# Editing a nanobody against an ATP synthase delta/epsilon domain protein

Our target is the ATP synthase F1 complex delta/epsilon subunit N-terminal domain-containing protein from Candidatus Gottesmanbacteria.

Here is its sequence: MAPLTLHVRINSPEKVIWEGEAEWVSSENTAVKFDILPMHSNFISVIEKKPIRVKSGGKEESYSFDRSVIYAHKNSVLIYTHI

And here is the starting nanobody, numbered sequentially along the chain: QVQLQESGGGLVQPGSSLRLSCAASGFTFSKYSMHWVRQAPGKGPEWVSIIFLIGDLYNYATSVKGRFSISRDNPSKTLYLQMNSLRPEDSAVYYCARAKNPYWMLFGTTDGLDYRGQGTQVTVSS

In silico complex, binder last:
């Protein structure tokens, strides 16, 4: 039995804002609120001003940007900010 | 009215290259992720590739990764698929497709995609 986590990285043009393993990532686009869990579908979304929440190590952090892209592929979630 | 017109298919030998084009009209091309899908006779549609509406984000089905390259030219509202090292199993009608939602989509599946053109036939035979 192995724990299931996502590899998450939040990038700005200048630096990596956060990188680590998470239980889930959650946010909201113009159409729907969504959760990204391990073993998720491949998914791309633009996020505008809504919180991006990351649950990691039992703690939840929240990040907000004017505009970002969440790109979830396989077991990785890449978040590109300031776009 | 949304229109997508595929072209560039043909009959070629294994190992050949082809470049497919998709001319788009009736919508703001640059605001939509675009996909290639193919369908061989007697089979369901197979997702091939995505290029996201922003920049350098793209992906491919494992069956074509390393051989196919997706690109787009937003000013000319044209989507491309460069197909190298073609194999008989690549024979299919190729369609370009637009995501139904401009701001989010699943990929690696044909769910949530618009199929708009007649497609272009690619036949690879020895």
């Amino acid at each position: 039995m192995a724990p299931l986590t996502l590899h998450v990285r939040i990038n700005s043009p200048e630096k990596v804002i956060w990188e680590g393993e998470a239980e889930w990532v959650s946010s909201e686009n113009t159409a729907v609120k969504f959760d990204i869990l391990p073993m998720h579908s491949n998914f791309i979304s633009v996020i505008e001003k809504k919180p991006i929440r990351v649950k990691s190590g039992g703690k939840e952090e929240s990040y907000s940007f004017d505009r970002s892209v969440i790109y979830a592929h396989k077991n990785s979630v890449l978040i590109y900010t300031h776009i | 009215q949304v229109q997508l017109q595929e072209s560039g298919g043909g009959l070629v030998q294994p190992g050949s290259s082809l470049r497919l084009s998709c001319a788009a009209s009736g919508f703001t091309f640059s605001k939509y992720s675009m996909h290639w899908v193919r369908q061989a006779p007697g089979k369901g549609p197979e997702w091939v590739s995505i290029i996201f509406l922003i920049g350098d984000l793209y992906n491919y089905a494992t069956s074509v990764k390393g051989r196919f390259s997706i690109s787009r030219d937003n000013p000319s509202k044209t989507l491309y698929l460069q197909m190298n090292s073609l194999r008989p199993e690549d024979s299919a009608v190729y369609y370009c497709a637009r995501a139904k939602n401009p701001y989010w989509m699943l990929f690696g599946t044909t769910d949530g995609l618009d199929y708009r053109g007649q497609g272009t036939q690619v036949t690879v035979s020895s």

Every structure and binding outcome that follows is a computed prediction, and none is measured in an assay.

## Phenylalanine 52 to serine, methionine 105 to threonine

Changing phenylalanine 52 to serine and methionine 105 to threonine is predicted to make the nanobody a less potent binder than the reference, our best design so far, on which each mutant is built. Phe52, in the binder's CDR2 loop, rests against the target's Ile44 and Val69, while Met105, in CDR3, forms a backbone hydrogen bond with Ile44. The mutant cannot be placed reliably on the target. Losing the ring may cost hydrophobic contact, but we cannot separate the two edits.

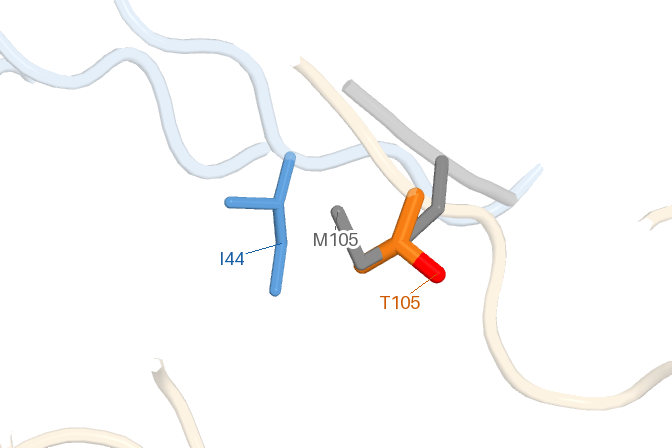
An overlay shows methionine 105 to threonine beside target Ile44, with the old side chain gray, the new one orange and the target blue. The close-ups each come from a single predicted structure, whose polar contacts are dashed; the description keeps to bonds found in a majority of the models.

## Tryptophan 104 to phenylalanine, phenylalanine 107 to arginine

With tryptophan 104 to phenylalanine and phenylalanine 107 to arginine, affinity is estimated to be lower than the reference's. The binder's Trp104 covers target Asn29, Ala31, Phe43 and Ser45, and its Phe107 nestles among target Asn42, Phe43, Ile44, Tyr71 and His73. Where the replacements sit is uncertain. Either a smaller ring or a charge in largely nonpolar surroundings could be responsible.

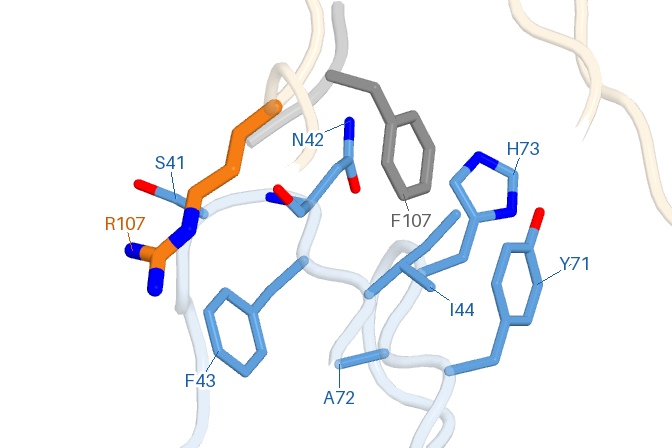
Phenylalanine 107 to arginine is overlaid among target Asn42, Phe43, Ile44, Tyr71 and His73.

## Phenylalanine 52 to methionine

The predicted effect of phenylalanine 52 to methionine on binding is detrimental. No dependable bound arrangement emerges, although methionine is hydrophobic too. Since this edit comes alone, we can infer that the target's Ile44 and Val69 favor the ring's shape as well as its greasiness.

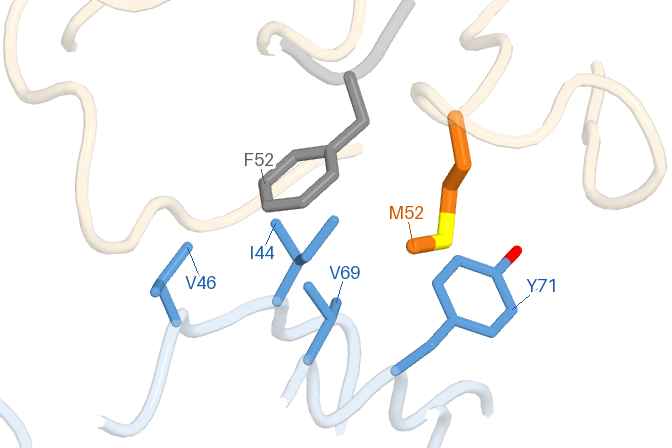
Phenylalanine 52 to methionine appears beside target Ile44, Val46, Val69 and Tyr71.

## Leucine 106 to asparagine, phenylalanine 107 to threonine

When we change leucine 106 to asparagine and phenylalanine 107 to threonine, the modelled grip loosens. Both original side chains lean on the target's Phe43, and the mutant's contacts are unresolved. Two small polar groups would presumably cover that aromatic surface poorly.

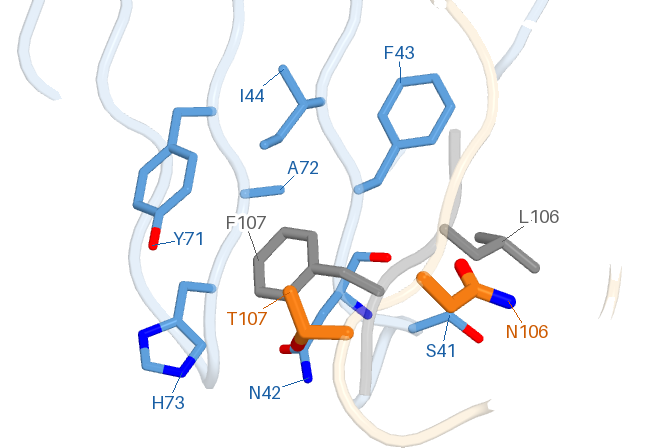
Leucine 106 to asparagine and phenylalanine 107 to threonine are overlaid near target Asn42, Phe43 and Tyr71.

## Methionine 105 to tyrosine, phenylalanine 107 to lysine

After methionine 105 to tyrosine and phenylalanine 107 to lysine, predicted engagement with the target fades. In the reference, these positions hydrogen-bond, backbone to backbone, with target Ile44 and Asn42. The new residues have the same backbone groups, yet the mutant finds no clear seat, suggesting that this pairing also needs suitable side chains.

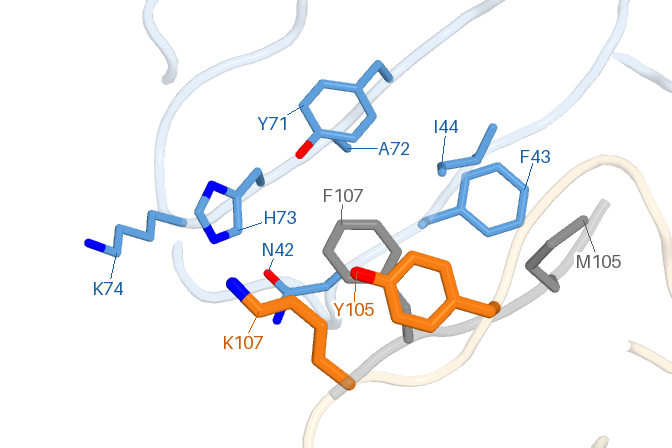
Methionine 105 to tyrosine and phenylalanine 107 to lysine are overlaid near target Asn42, Ile44 and His73.

## Asparagine 59 to tyrosine, phenylalanine 107 to leucine

With asparagine 59 to tyrosine and phenylalanine 107 to leucine, computed binding weakens. The binder's Asn59, in CDR2, hydrogen-bonds to target Tyr71 and His73, both of which its Phe107 also touches. We have no trustworthy geometry for the mutant, but tyrosine may be too long for those bonds, or leucine too small to replace the ring.

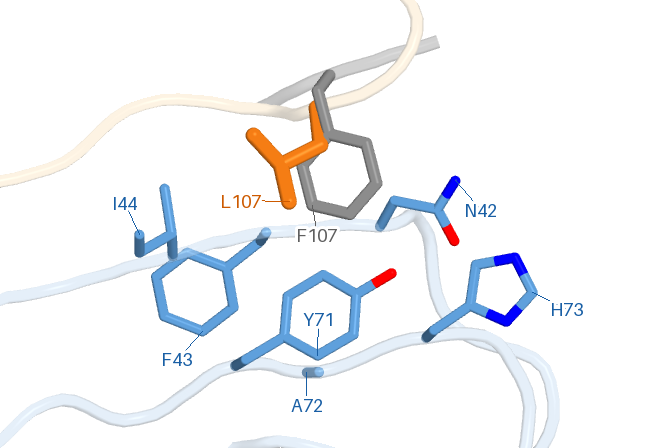
Phenylalanine 107 to leucine appears among target Phe43, Ile44, Tyr71 and His73.

## Tyrosine 103 to arginine, phenylalanine 107 to methionine

Changing tyrosine 103 to arginine and phenylalanine 107 to methionine is expected to render the binder less potent than the reference. Tyr103, in CDR3, lies against target Val46 and shares a backbone hydrogen bond with it. The mutant's placement is doubtful, and with a ring gone from each end of this stretch of loop, either loss could matter.

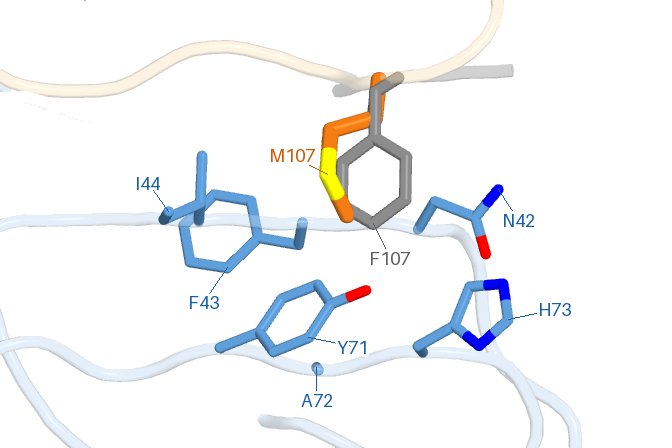
Phenylalanine 107 to methionine appears among target Asn42, Phe43, Tyr71 and His73.

## Tryptophan 104 to valine

For tryptophan 104 to valine, estimated affinity is below the reference's. Tryptophan's broad double ring spans from the target's Asn29 and Ala31 to its Phe43 and Ser45. The new contacts cannot be read with confidence, but valine is probably too short to bridge that loop and strand.

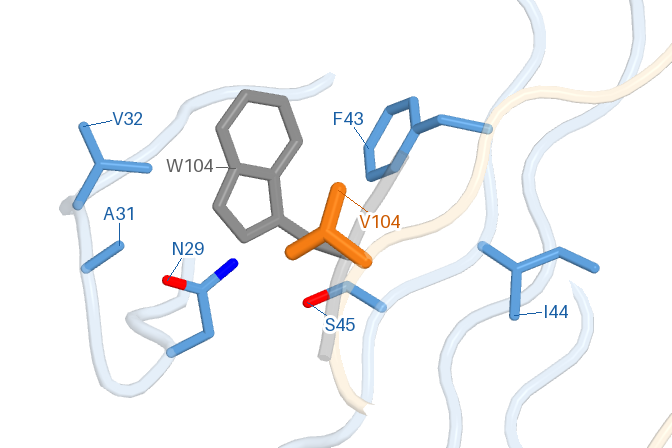
Tryptophan 104 to valine faces target Asn29, Ala31, Phe43 and Ser45.

## Tryptophan 104 to glycine

The computed effect of tryptophan 104 to glycine is unfavorable. Glycine offers that same patch no side chain and makes the loop more flexible, and again no convincing complex forms. Together, these two single edits suggest that this position needs a large surface.

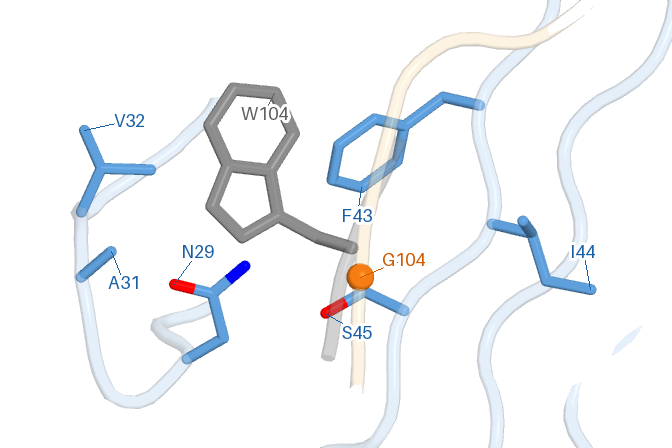
Tryptophan 104 to glycine faces target Asn29, Ala31, Phe43 and Ser45.

## Methionine 105 to leucine, glycine 108 to serine

With methionine 105 to leucine and glycine 108 to serine, the predicted grip slackens. The binder's Met105 holds target Ile44 through its backbone, Gly108 makes no consistent contact, and the mutant's position is unsettled. The contacts do not explain this result.

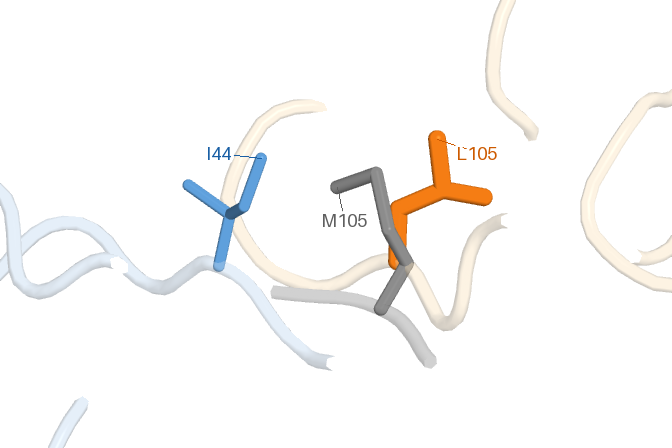
Methionine 105 to leucine appears next to target Ile44.

## Leucine 57 to isoleucine, leucine 106 to tyrosine

After leucine 57 to isoleucine and leucine 106 to tyrosine, modelled engagement intensifies. In CDR2, Leu57 touches only target Tyr80, whereas Ile57 also reaches Ile44 and Tyr71. In CDR3, Tyr106 keeps the contact with target Phe43 and adds Ser41, and the binder's Phe52 picks up target Ser45. Earlier branching at 57 or a ring at 106 may give a closer fit. Both edits go into the new reference.

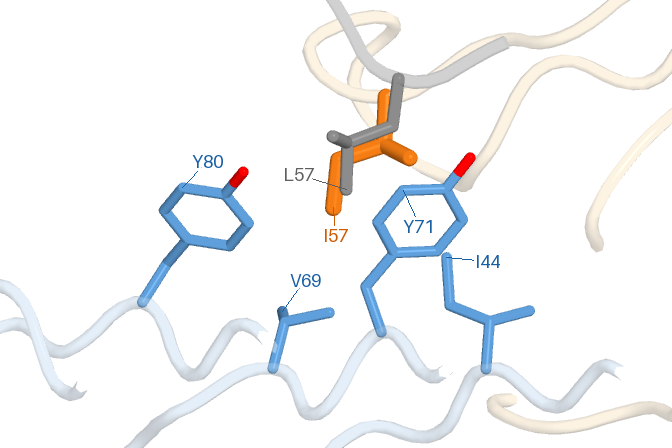
Leucine 57 to isoleucine appears beside target Ile44, Val69, Tyr71 and Tyr80.

## Asparagine 59 to phenylalanine, methionine 105 to tryptophan

With asparagine 59 to phenylalanine and methionine 105 to tryptophan, predicted binding weakens sharply. Phenylalanine's side chain cannot supply hydrogen bonds to target Tyr71 and His73, and tryptophan might crowd the backbone pairing with target Ile44. Without a reliable structure of the mutant complex, both explanations stay open.

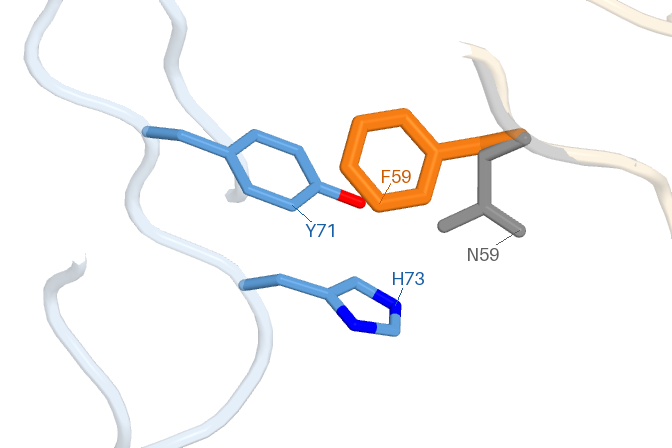
Asparagine 59 to phenylalanine is overlaid beside target Tyr71 and His73.

## Tyrosine 106 to threonine, phenylalanine 107 to aspartate

Changing tyrosine 106 to threonine and phenylalanine 107 to aspartate is predicted to leave the binder far less potent than the reference. Two rings that meet the target's Phe43 disappear, and the binding geometry becomes uncertain. Burying aspartate's charge near target Phe43 and Ile44 would probably add to the cost.

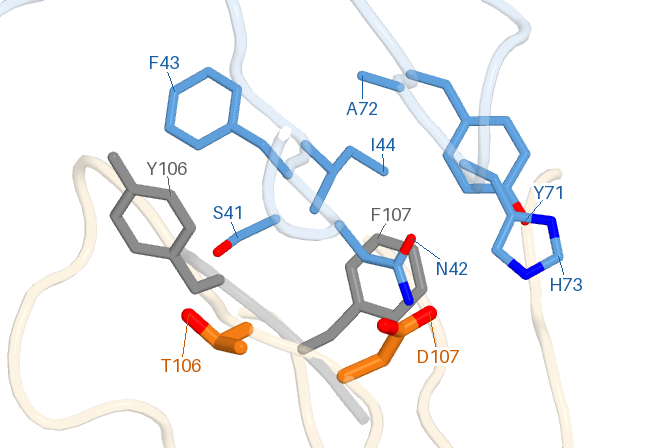
Tyrosine 106 to threonine and phenylalanine 107 to aspartate are overlaid near target Ser41, Phe43 and Ile44.

## Phenylalanine 52 to serine, tyrosine 106 to leucine

For phenylalanine 52 to serine with tyrosine 106 to leucine, affinity is estimated to be far below the reference's. The binder's Phe52 now contacts target Ile44, Ser45, Val46 and Val69, a patch serine could hardly cover, and the mutant has no well-defined placement. Leucine at 106 is compatible with the starting interface, so suspicion falls mainly on serine, though both edits may contribute.

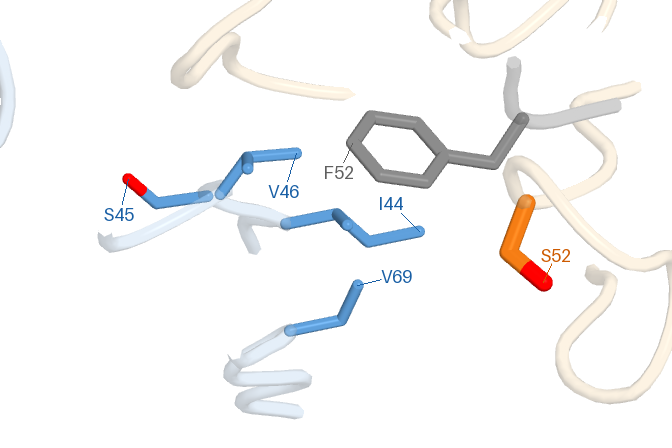
Phenylalanine 52 to serine faces target Ile44, Ser45, Val46 and Val69.

## Phenylalanine 52 to tyrosine

The modelled effect of phenylalanine 52 to tyrosine is strongly detrimental. We add only a hydroxyl, and the nanobody no longer settles convincingly on the target. The likely reading is that target Ile44, Val46 and Val69 leave the hydroxyl too little room, or no hydrogen-bonding partner.

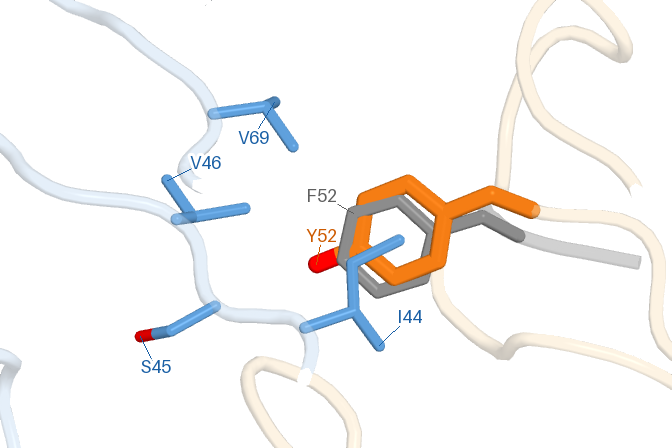
Phenylalanine 52 to tyrosine faces target Ile44, Ser45, Val46 and Val69.

## Glycine 55 to leucine

When we change glycine 55 to leucine, the predicted grip tightens. This CDR2 glycine has no lasting contact, whereas leucine reaches target Val69, Tyr80 and Ile83. Elsewhere, the binder's Met105 settles against target Ile44, while its Phe52 and Tyr106 let go of target Ser45 and Ser41, respectively. Covering more hydrophobic surface plausibly outweighs those losses, and Leu55 joins the reference.

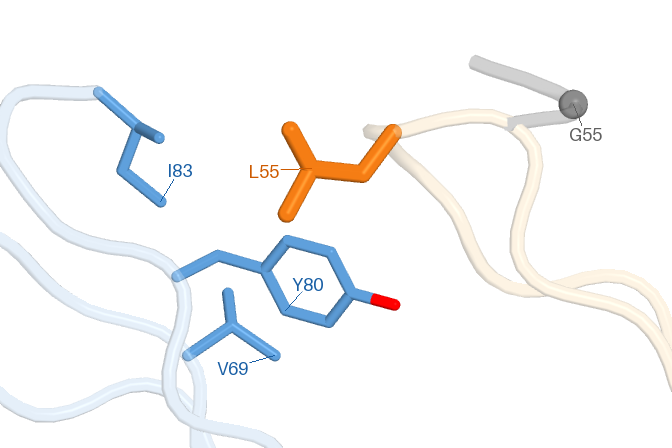
Glycine 55 to leucine is shown in an overlay beside target Val69, Tyr80 and Ile83.

## Methionine 105 to threonine, tyrosine 106 to phenylalanine

After methionine 105 to threonine and tyrosine 106 to phenylalanine, computed engagement intensifies greatly. Thr105 gives up methionine's packing against target Ile44 but keeps the backbone bond. Phe106 touches target Ser41 as well as Phe43, and the binder's Phe52 regains target Ser45. These modest shifts hardly explain so large a gain. Perhaps threonine favors an extended backbone, or the ring sits better without its hydroxyl.

We carry both edits forward. Notice that our first mutant also contains Thr105, which hints that its trouble lies with Ser52.

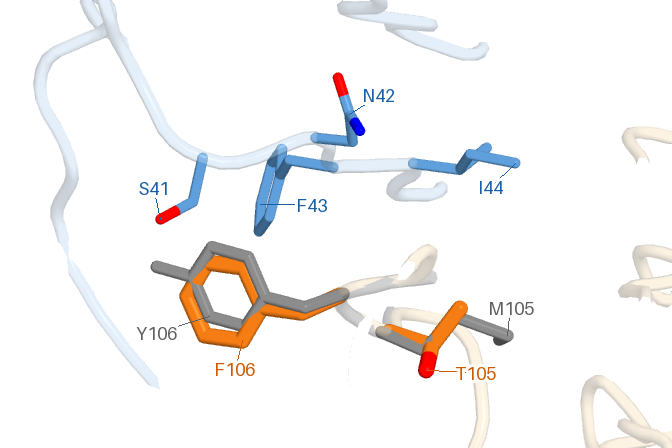
Methionine 105 to threonine and tyrosine 106 to phenylalanine lie along target Ser41, Asn42, Phe43 and Ile44.

## Threonine 105 to alanine, phenylalanine 106 to histidine

With threonine 105 to alanine and phenylalanine 106 to histidine, predicted binding holds about steady. Ala105 preserves the backbone bond to target Ile44. His106 stays against target Phe43, trading the Ser41 contact for a hydrogen bond to the backbone of Asn42. The binder's framework Lys65 also no longer sits near the like-charged target Lys74. Gains and losses may cancel, and we keep the reference unchanged.

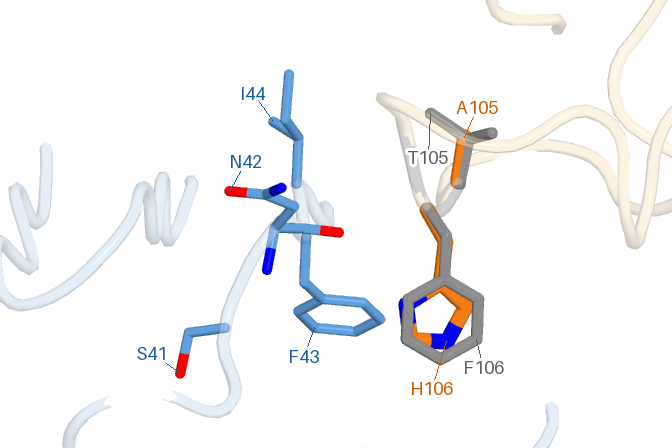
Threonine 105 to alanine and phenylalanine 106 to histidine lie along target Ser41, Asn42, Phe43 and Ile44.

## Isoleucine 54 to tryptophan, isoleucine 57 to tyrosine

Changing isoleucine 54 to tryptophan and isoleucine 57 to tyrosine is expected to make the binder less potent than the reference. In CDR2, position 54 shifts from target Val69 to Arg67, and position 57 keeps target Tyr80 but exchanges Tyr71 for Ile44 and Val69. Between them, Leu55 loses target Tyr80 and Ile83. The larger rings may displace that leucine, and separating binder Lys65 from target Lys74 apparently does not compensate. Neither edit is kept.

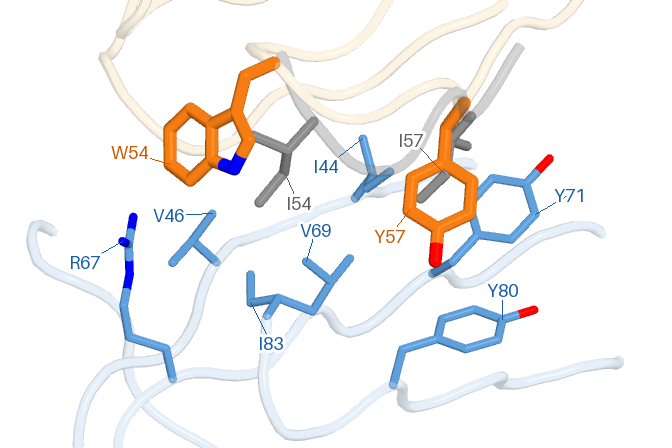
Isoleucine 54 to tryptophan and isoleucine 57 to tyrosine appear near target Arg67, Val69, Tyr71 and Tyr80.

## What this target wants from a binder

Our best design combines leucine 57 to isoleucine, glycine 55 to leucine, methionine 105 to threonine and, by way of tyrosine, leucine 106 to phenylalanine. It is predicted to bind far better than the start, with a confidently modelled interface.

Here is its sequence: QVQLQESGGGLVQPGSSLRLSCAASGFTFSKYSMHWVRQAPGKGPEWVSIIFLILDIYNYATSVKGRFSISRDNPSKTLYLQMNSLRPEDSAVYYCARAKNPYWTFFGTTDGLDYRGQGTQVTVSS

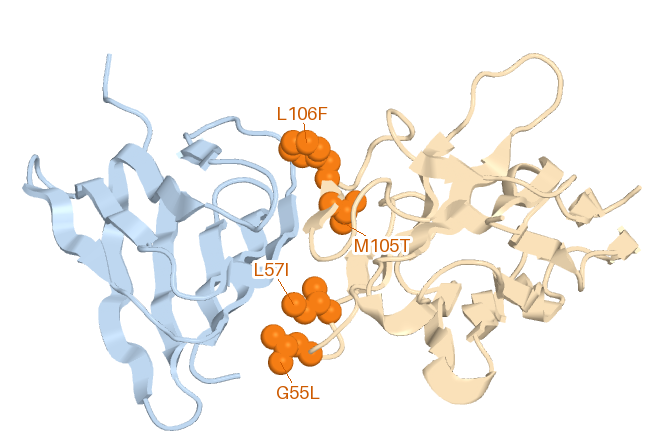
The whole final complex shows the target in pale blue and the binder in pale orange, with side chains that differ from the start as orange spheres.

The predictions favor a CDR3 whose backbone pairs, at positions 103, 105 and 107, with the target's Val46, Ile44 and Asn42. Around that pairing, they favor a broad tryptophan at 104 and retain Tyr103 and Phe107. Every mutant lacking Phe107 fares worse, though each carries a second edit. A small residue at 105 suits a ring at 106 that faces target Phe43: threonine with phenylalanine and alanine with histidine do about equally well.

In CDR2, the predictions favor phenylalanine at 52, where even methionine and tyrosine fall short, and leucine at 55 to cover target Val69, Tyr80 and Ile83. Isoleucines at 54 and 57 extend that hydrophobic face, while Asn59 supplies hydrogen bonds to target Tyr71 and His73.

They argue most directly against replacing the binder's Phe52 or shrinking its Trp104. From paired edits, and so less firmly, they also discourage polar or charged side chains at 107, aromatic rings at 59 or 105, and bulky rings at 54 and 57 together.